# Fitting a nanobody to an SCO family protein

A proline sits in a loop between two cysteines, near a phenylalanine and beside an aspartate. It is the landmark of our site on the target, an SCO family protein from Alphaproteobacteria. Every structure and outcome here comes from computation, and none from experiment.

Target sequence: MIFGIRHLRAPFTARIAMLICTGFLIAALPGCDEDDSWNETDIAGTLPPLDFTMTRAEDGRTVTASDYRGRIVLLYFGYTFCPDVCPTTLSSVTAALDRLGGKASKAQVLFVTVDPARDDSAVLKRYADAFGARVDALRGTPAQLSALAKRYRVAYSVRPETEDRPYEVSHGSAVYVFDRSGEIRLLASSLATGEADVDGLAADLSRLIEGRFQSGWVGRLLTMIGMPA

Starting nanobody: QVQLQESGGGLVQPGGSLRLSCAASGSISRISFMGWYRQAPGKQREPVAISLGPGITRYAEPVKGRFTISRDNAQNKVYLQMNSLKPEDTAVYYCWLFILGGVGASWGQGTQVTVSS

A model of the two together, with the target as the first chain:
């Protein structure tokens, strides 16, 4: 029926509708939009669908995005010599997955090494296994890594050791969250800090798993017809 | 809260050996990463050796073949055997621990290693 259709008016019209919902139903009216905000940063529609070709460290197989379709994917770039940011980020993500209980089977963490020259498959498998069954480590050729990082605008650098400087690796610390159809949804950028919101991430993941969100194309349609997204 | 205490640093001649020890206080999960980082004067802290679990170790290229990391999970200790020491190994050596499921790394206060004649 009419209220079975999720009403897609944007937040400012939803706020007006909330006041009206308490005031009553002029003729005819809406249910309030239950859930129009995310705990992590909403970046839906800003980056292309998940796509890559990489080698999975666990079994040496070539994997692509299609091998993970149907699951929420949390994509993270790092390396195993990282002393704090990488293992803290992965710990925060897996703590959020633990909060999902049985629903965690519908989520997958992809840990992509930016340092494949030093991170061999045996090391990567051991590293990922320490964080749990939902973490797959991926490795690639320089071209495969570059293509994946460029697709999602991830900056990284690896600077070989010199007499004056140790071997250096830099990378972004954000986690990219894709929905079960492979569309970009969220950016989680404070998971290795004292401000990590593990409960908020878990709630967002649960919402994505259950499909309780507005698709990106619907938001674009609303914008095109003059309604807020 | 885990505290780390390093010992075994000191002054040694080139070609000599030292054994660093690190004791962790508090309860430590059997699932933890432990290791050693170092910082020479005017340089950034860099990895030396890490243990990702039984039989899985990583070494920085400058120390391969000369340094050996080992751990005693029953006593919550990690060791670094340093052989064939060179002047460029002079640094403050920091014990490092990451408890899986925790937040943030734990660091010792450092122990000075000086390789000089």
């Amino acid at each position: 029926m009419i209220f079975g259709i999720r009403h897609l008016r944007a937040p400012f019209t939803a706020r007006i509708a909330m006041l009206i919902c308490t005031g009553f139903l002029i003729a005819a009216l809406p249910g309030c939009d239950e859930d129009d905000s995310w705990n992590e940063t909403d970046i839906a529609g800003t980056l292309p669908p998940l796509d890559f070709t990489m080698t999975r460290a666990e079994d040496g197989r070539t994997v692509t995005a299609s091998d993970y379709r149907g699951r929420i994917v949390l994509l993270y770039f790092g390396y195993t010599f990282c002393p704090d940011v990488c293992p803290t980020t992965l710990s925060s993500v897996t703590a959020a997955l633990d909060r999902l209980g049985g629903k965690a089977s519908k989520a997958q963490v992809l840990f992509v090494t930016v340092d494949p020259a030093r991170d061999d498959s045996a090391v990567l498998k051991r590293y990922a296994d320490a964080f749990g069954a939902r973490v797959d480590a991926l490795r690639g050729t320089p071209a495969q890594l570059s293509a994946l990082a460029k697709r999602y605008r991830v900056a990284y650098s690896v600077r070989p050791e010199t007499e004056d400087r140790p071997y250096e690796v830099s990378h972004g610390s954000a986690v990219y969250v894709f929905d079960r159809s492979g569309e970009i949804r969220l950016l989680a950028s404070s998971l290795a800090t004292g401000e990590a919101d593990v409960d908020g991430l878990a709630a967002d993941l649960s919402r994505l798993i259950e499909g309780r969100f507005q698709s990106g194309w619907v938001g674009r349609l609303l914008t095109m017809i003059g309604m807020p997204a | 809260q885990v505290q780390l205490q390093e010992s075994g640093g000191g002054l040694v001649q080139p070609g000599g050996s030292l054994r660093l020890s690190c004791a962790a206080s508090g309860s430590i999960s059997r699932i933890s990463f432990m290791g050693w980082y170092r910082q020479a004067p005017g340089k950034q802290r860099e990895p030396v050796a890490i243990s990702l679990g039984p039989g899985i170790t990583r070494y920085a290229e400058p120390v391969k073949g000369r340094f050996t990391i080992s751990r005693d999970n029953a006593q919550n200790k990690v060791y670094l055997q340093m052989n064939s020491l060179k002047p460029e190994d002079t640094a403050v050596y920091y014990c490092w621990l990451f408890i899986l499921g925790g937040v943030g790394a734990s660091w010792g206060q450092g122990t000075q290693v000086t390789v000089s004649s």

Numbering runs sequentially along each chain and follows no antibody scheme. The proline is target P83, initially surrounded by binder Y37, W96 and W107. The nanobody's binding loops, CDR1, CDR2 and CDR3, also reach the neighboring target helices. We compare each candidate with the working design, the best so far, and carry replacements forward only when they improve on it.

## 1. A105S

Q: What does A105S, which adds a hydroxyl in CDR3, do?

A: It is computed to be unfavorable. Binder A105 rests against target D84 and hydrogen-bonds to it through its own backbone. With serine, the binder cannot be placed reliably, so contacts offer no explanation.

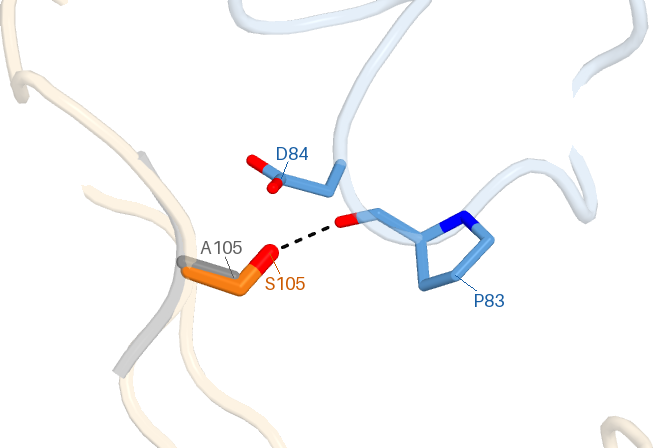
A105S near target P83 and D84, with the old side chain gray, the new one orange and target residues blue. Each close-up shows one of several predicted models, with close polar atoms joined by dashes; a bond that most other predictions lack is treated as absent in the text.

## 2. Y59R, F98W, G101I

Q: Suppose we combine Y59R in CDR2 with F98W and G101I in CDR3?

A: The combination is computed to be strongly unfavorable. Binder F98 lies against target P87 and T88, while Y59 and G101 only graze target F81 and S91, respectively. The candidate has no dependable binding arrangement. Extra bulk in CDR3 may crowd the helix, but we cannot blame any single replacement.

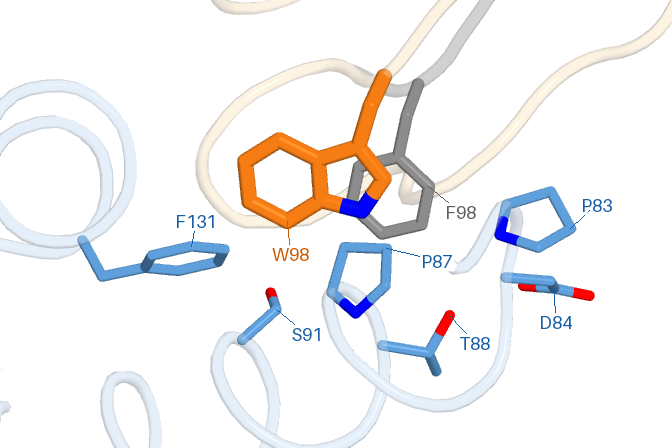
F98W with target P83, D84, P87, T88, S91 and F131.

## 3. I56V, G102S, V103T

Q: What about I56V in CDR2, with G102S and V103T in CDR3?

A: These are computed to be strongly favorable, and all three enter the working design. The smaller V56 keeps isoleucine's contact with target R126. Binder S102 brushes target T88 and S91, where glycine had no steady partner. T103 settles against target G194, whereas valine only skimmed target T88. Small polar side chains may suit this edge of the site, though their contribution cannot be separated from that of V56.

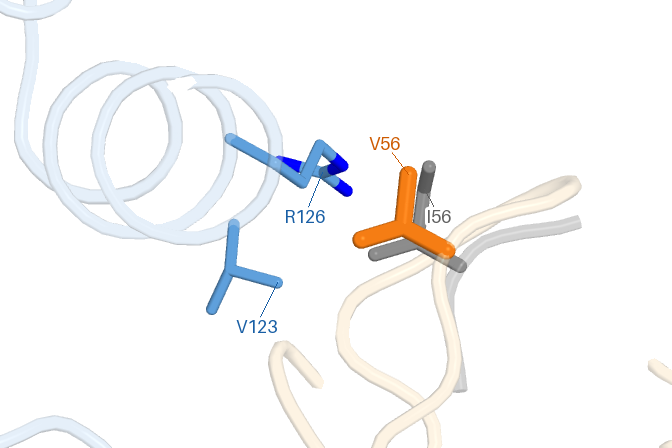
I56V beside target V123 and R126.

## 4. F98S

Q: How does F98S, trading a CDR3 ring for a small polar group, fare?

A: It is computed to be strongly unfavorable. In the working design, F98 covers target P87, T88 and S91. With serine, no trustworthy placement emerges. Plausibly, serine is too short and polar to cover this stretch of helix.

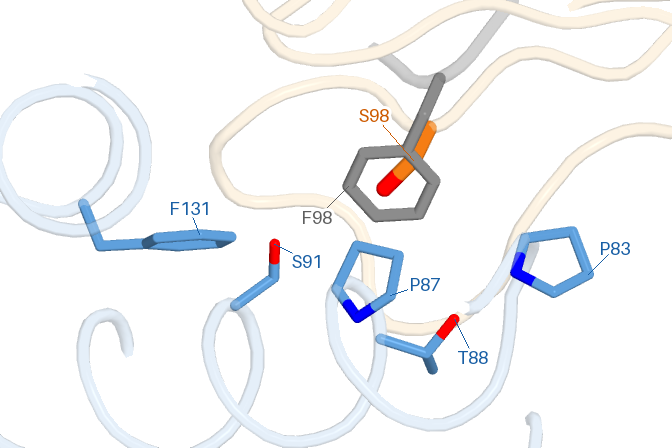
F98S among target P83, P87, T88, S91 and F131.

## 5. L100Y

Q: What happens when L100Y puts a ring into CDR3?

A: The result is computed to be unfavorable. Binder L100 meets target F131. Tyrosine reaches both A130 and F131 on the target, and binder P62 gains contact with target E161. Touching more residues does not guarantee a better design, and leucine may simply fit this nonpolar patch more comfortably.

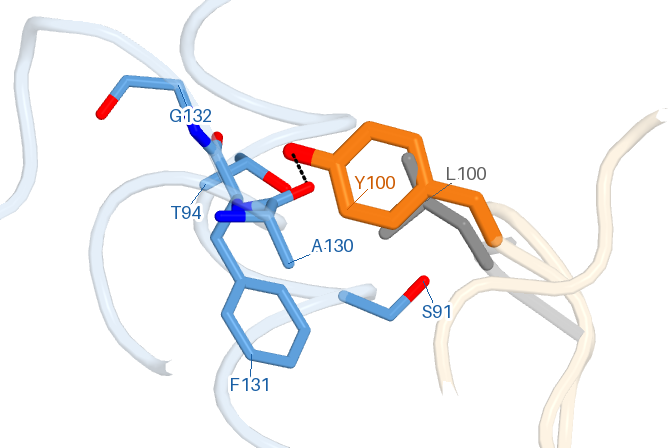
L100Y with target S91, T94, A130, F131 and G132.

## 6. F33M

Q: And F33M, a flexible chain in place of a CDR1 ring?

A: This replacement is computed to be unfavorable. Binder F33 spans target Y127, A130 and F131. Methionine keeps the two aromatic partners but loses A130, and binder T103 parts from target G194. A flat ring probably fills this surface better.

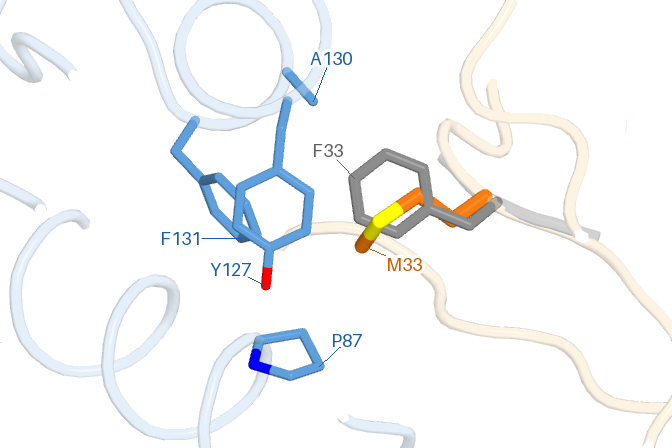
F33M facing target P87, Y127, A130 and F131.

## 7. Y59H, S102Y, G104D

Q: What follows from Y59H in CDR2, plus S102Y and G104D in CDR3?

A: Together they are computed to be unfavorable. Binder H59 grazes target F81 as tyrosine did, Y102 loses serine's light contacts with target T88 and S91, and D104 brings negative charge near target D84. Elsewhere, binder P62 and F98 gain target E161 and F131, respectively. Repulsion or the lost serine could be responsible, but this candidate isolates neither.

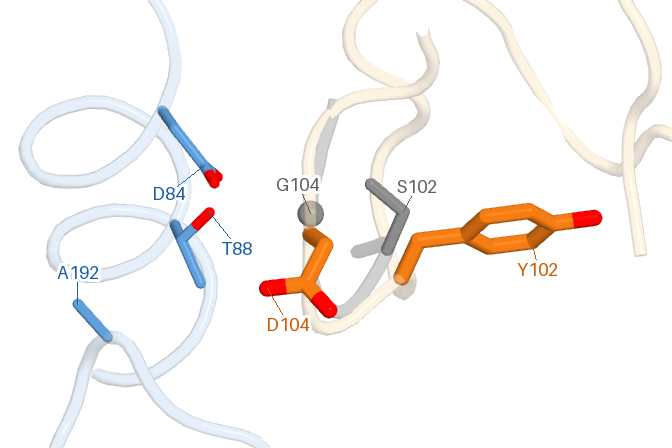
G104D and S102Y near target D84, T88 and A192.

## 8. F33L

Q: Back in CDR1, how does the branched side chain of F33L do?

A: Leucine is computed to be strongly unfavorable. Phenylalanine's close fit with target Y127, A130 and F131 gives way to glancing contact with target P87, Y127 and F131. Taken with methionine, this suggests that hydrophobicity is insufficient here, and that reach and shape matter too.

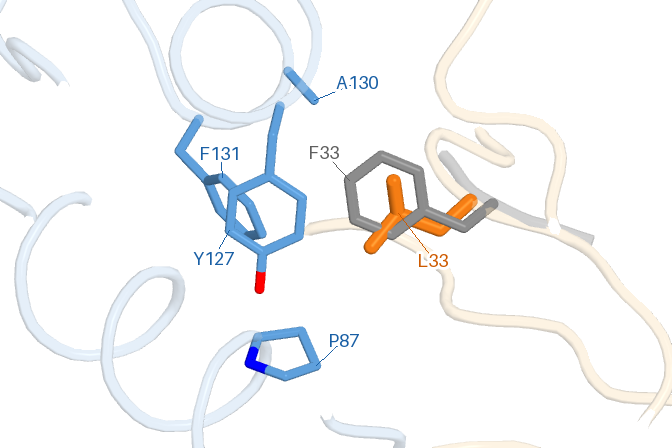
F33L with target P87, Y127, A130 and F131.

## 9. G53T

Q: What if G53T adds a side chain in CDR2?

A: The change is computed to be strongly unfavorable. Both residues only skim target R126, and binder K43 gains contact with target D164, so the contacts do not explain the loss. The loop may need a backbone shape that glycine adopts more easily than branched threonine.

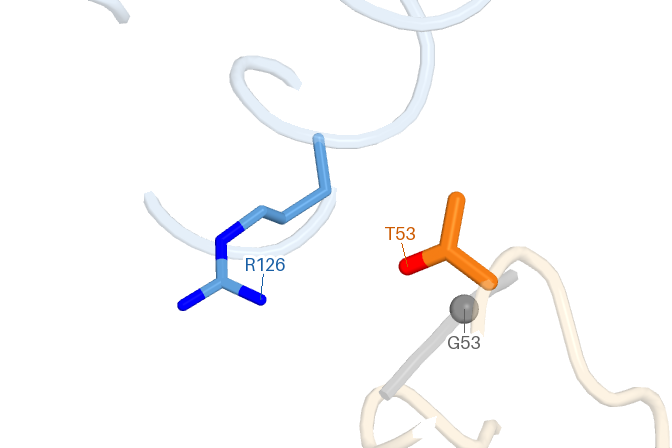
G53T beside target R126.

## 10. G104S

Q: What does G104S do in CDR3?

A: Serine is computed to be unfavorable. Like glycine, it makes only faint contact with target D84 and T88, leaving the cause unclear.

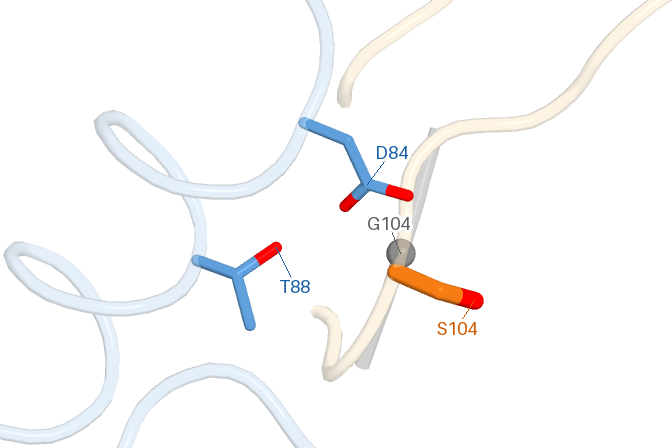
G104S near target D84 and T88.

## 11. P54E

Q: How does P54E, an acid in place of a CDR2 proline, fare?

A: It is computed to be favorable and joins the working design. Proline scarcely reached target R126, whereas glutamate lies against it. A longer, negatively charged side chain is a natural partner for arginine, which probably explains the gain.

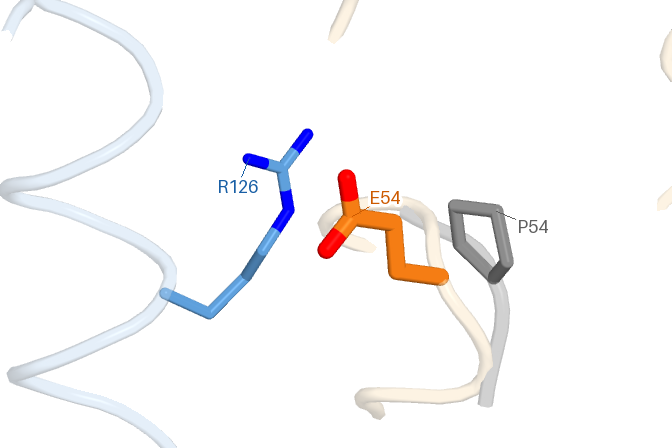
P54E beside target R126.

## 12. W96Y, F98L, A105Y

Q: What comes of making W96Y, F98L and A105Y together in CDR3?

A: This set is computed to be strongly unfavorable. Binder Y96 preserves tryptophan's packing and hydrogen bond at target P83, and Y105 still meets target D84. L98 keeps target P87 but loses T88.

The whole binder also shifts. Its F33 trades target A130 for P87, while its P47 and L52 gain target P83 and A130, respectively. Binder Y37 loses its hydrogen bond to the target F81 backbone, and binder E46 leaves target P166. The cost may lie in this rearrangement, which we cannot assign to one replacement.

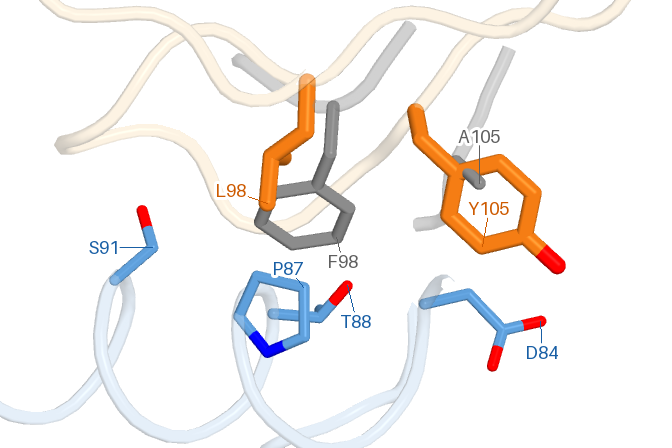
F98L and A105Y near target D84, P87, T88 and S91, with the old binder laid onto the new pose.

## 13. W96M

Q: And W96M alone in CDR3?

A: Methionine is computed to be strongly unfavorable. Binder W96 rests on target P83 and hydrogen-bonds to its backbone, while M96 finds no steady partner. Binder A105 also loses target D84, although F98 gains target F131. Methionine has neither the broad ring nor its hydrogen-bond donor, and both may matter.

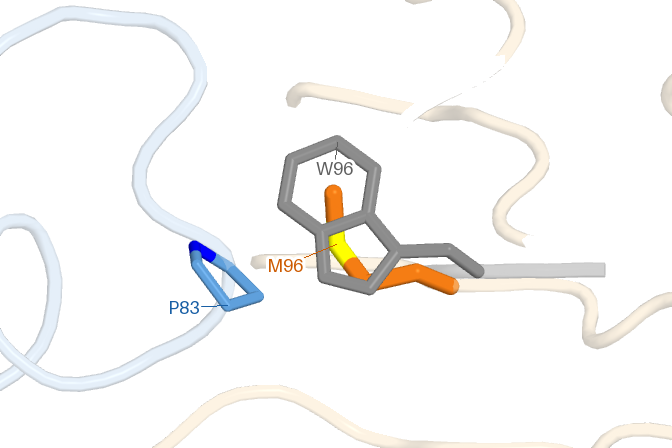
W96M beside target P83.

## 14. R58N

Q: What happens when R58N removes a positive charge from CDR2?

A: The replacement is computed to be favorable, so the working design takes it. Binder R58 formed a salt bridge with target D119 but also lay against the positively charged target R118. Asparagine gives up both, keeping contact with target F81 and V123 and the hydrogen bond to the R118 backbone. Binder I50 also gains target T80. Relief from repulsion may outweigh the lost salt bridge.

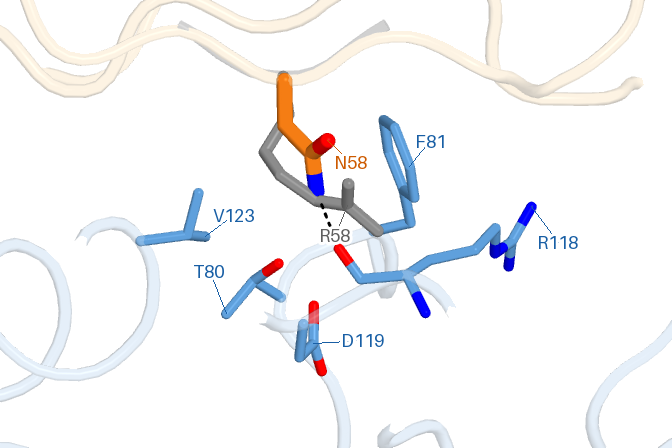
R58N among target T80, F81, R118, D119 and V123.

## 15. G104D

Q: What does the CDR3 replacement G104D do by itself?

A: It is computed to be roughly neutral, and glycine stays. Either residue just brushes target D84 and T88. The close pairing of like charges in candidate 7 is absent, which cautions against blaming aspartate for that outcome, although the working design has since changed.

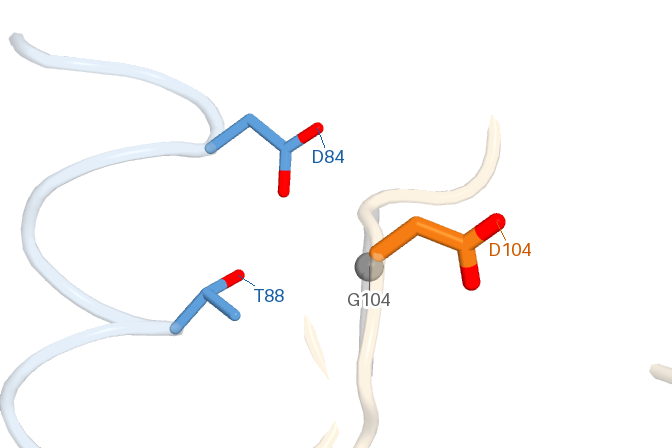
G104D near target D84 and T88.

## 16. F33Y, G53W, A105F

Q: Suppose each loop changes, with F33Y in CDR1, G53W in CDR2 and A105F in CDR3?

A: The trio is computed to be strongly unfavorable. Beforehand, binder F33 covers target Y127, A130 and F131, G53 grazes target R126, and A105 meets target D84. Afterward, the binder's placement is too uncertain to read. Large rings at two small positions may be hard to accommodate, and the effect of F33Y alone remains unknown.

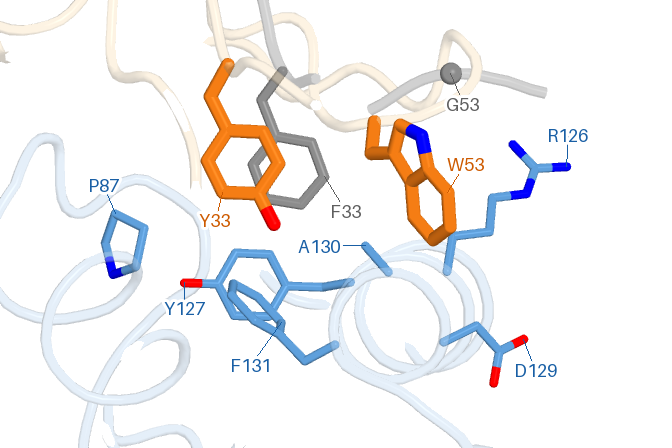
F33Y and G53W with target P87, R126, Y127, D129, A130 and F131.

## 17. G104A

Q: How does G104A, adding a methyl group in CDR3, compare?

A: Alanine is computed to make little difference and is not kept. The light contacts with target D84 and T88 persist. Since alanine and aspartate are both tolerated, size alone seems not to explain serine's earlier result.

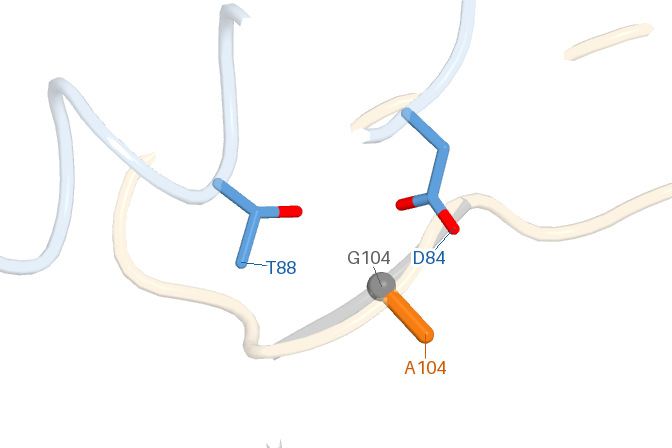
G104A near target D84 and T88.

## What this target wants from a binder

The best design is candidate 14, carrying P54E, I56V, R58N, G102S and V103T. Relative to the start it is computed to be strongly favorable, and its interface is predicted with confidence.

Final nanobody: QVQLQESGGGLVQPGGSLRLSCAASGSISRISFMGWYRQAPGKQREPVAISLGEGVTNYAEPVKGRFTISRDNAQNKVYLQMNSLKPEDTAVYYCWLFILGSTGASWGQGTQVTVSS

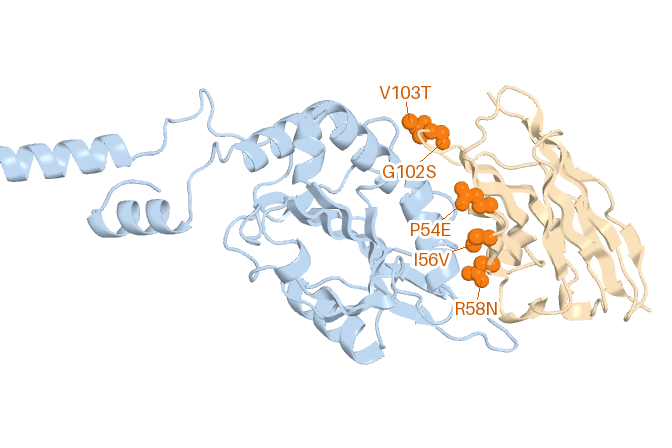
The final complex, with the target pale blue, the binder pale orange and side chains that differ from the start as orange spheres.

The predictions favor an aromatic core. Binder Y37, W96 and W107 surround target P83, with Y37 and W96 hydrogen-bonding to the target loop's backbone. Binder F98 covers target P87 and T88, and binder F33 spans target Y127, A130 and F131, with leucine preferred over tyrosine alongside it at binder position 100.

Around that core, they favor a CDR2 suited to the target's arginines: glutamate at 54, which forms a salt bridge with target R126 in the final model, and neutral asparagine at 58 near target R118. Binder V56, S102 and T103 are supported only as a group.

The predictions argue against removing the rings at binder positions 33, 96 and 98, and for keeping G53 and A105, since every candidate that changes either fares worse. Binder position 104 tolerates some replacements, but none of those tried improves on glycine.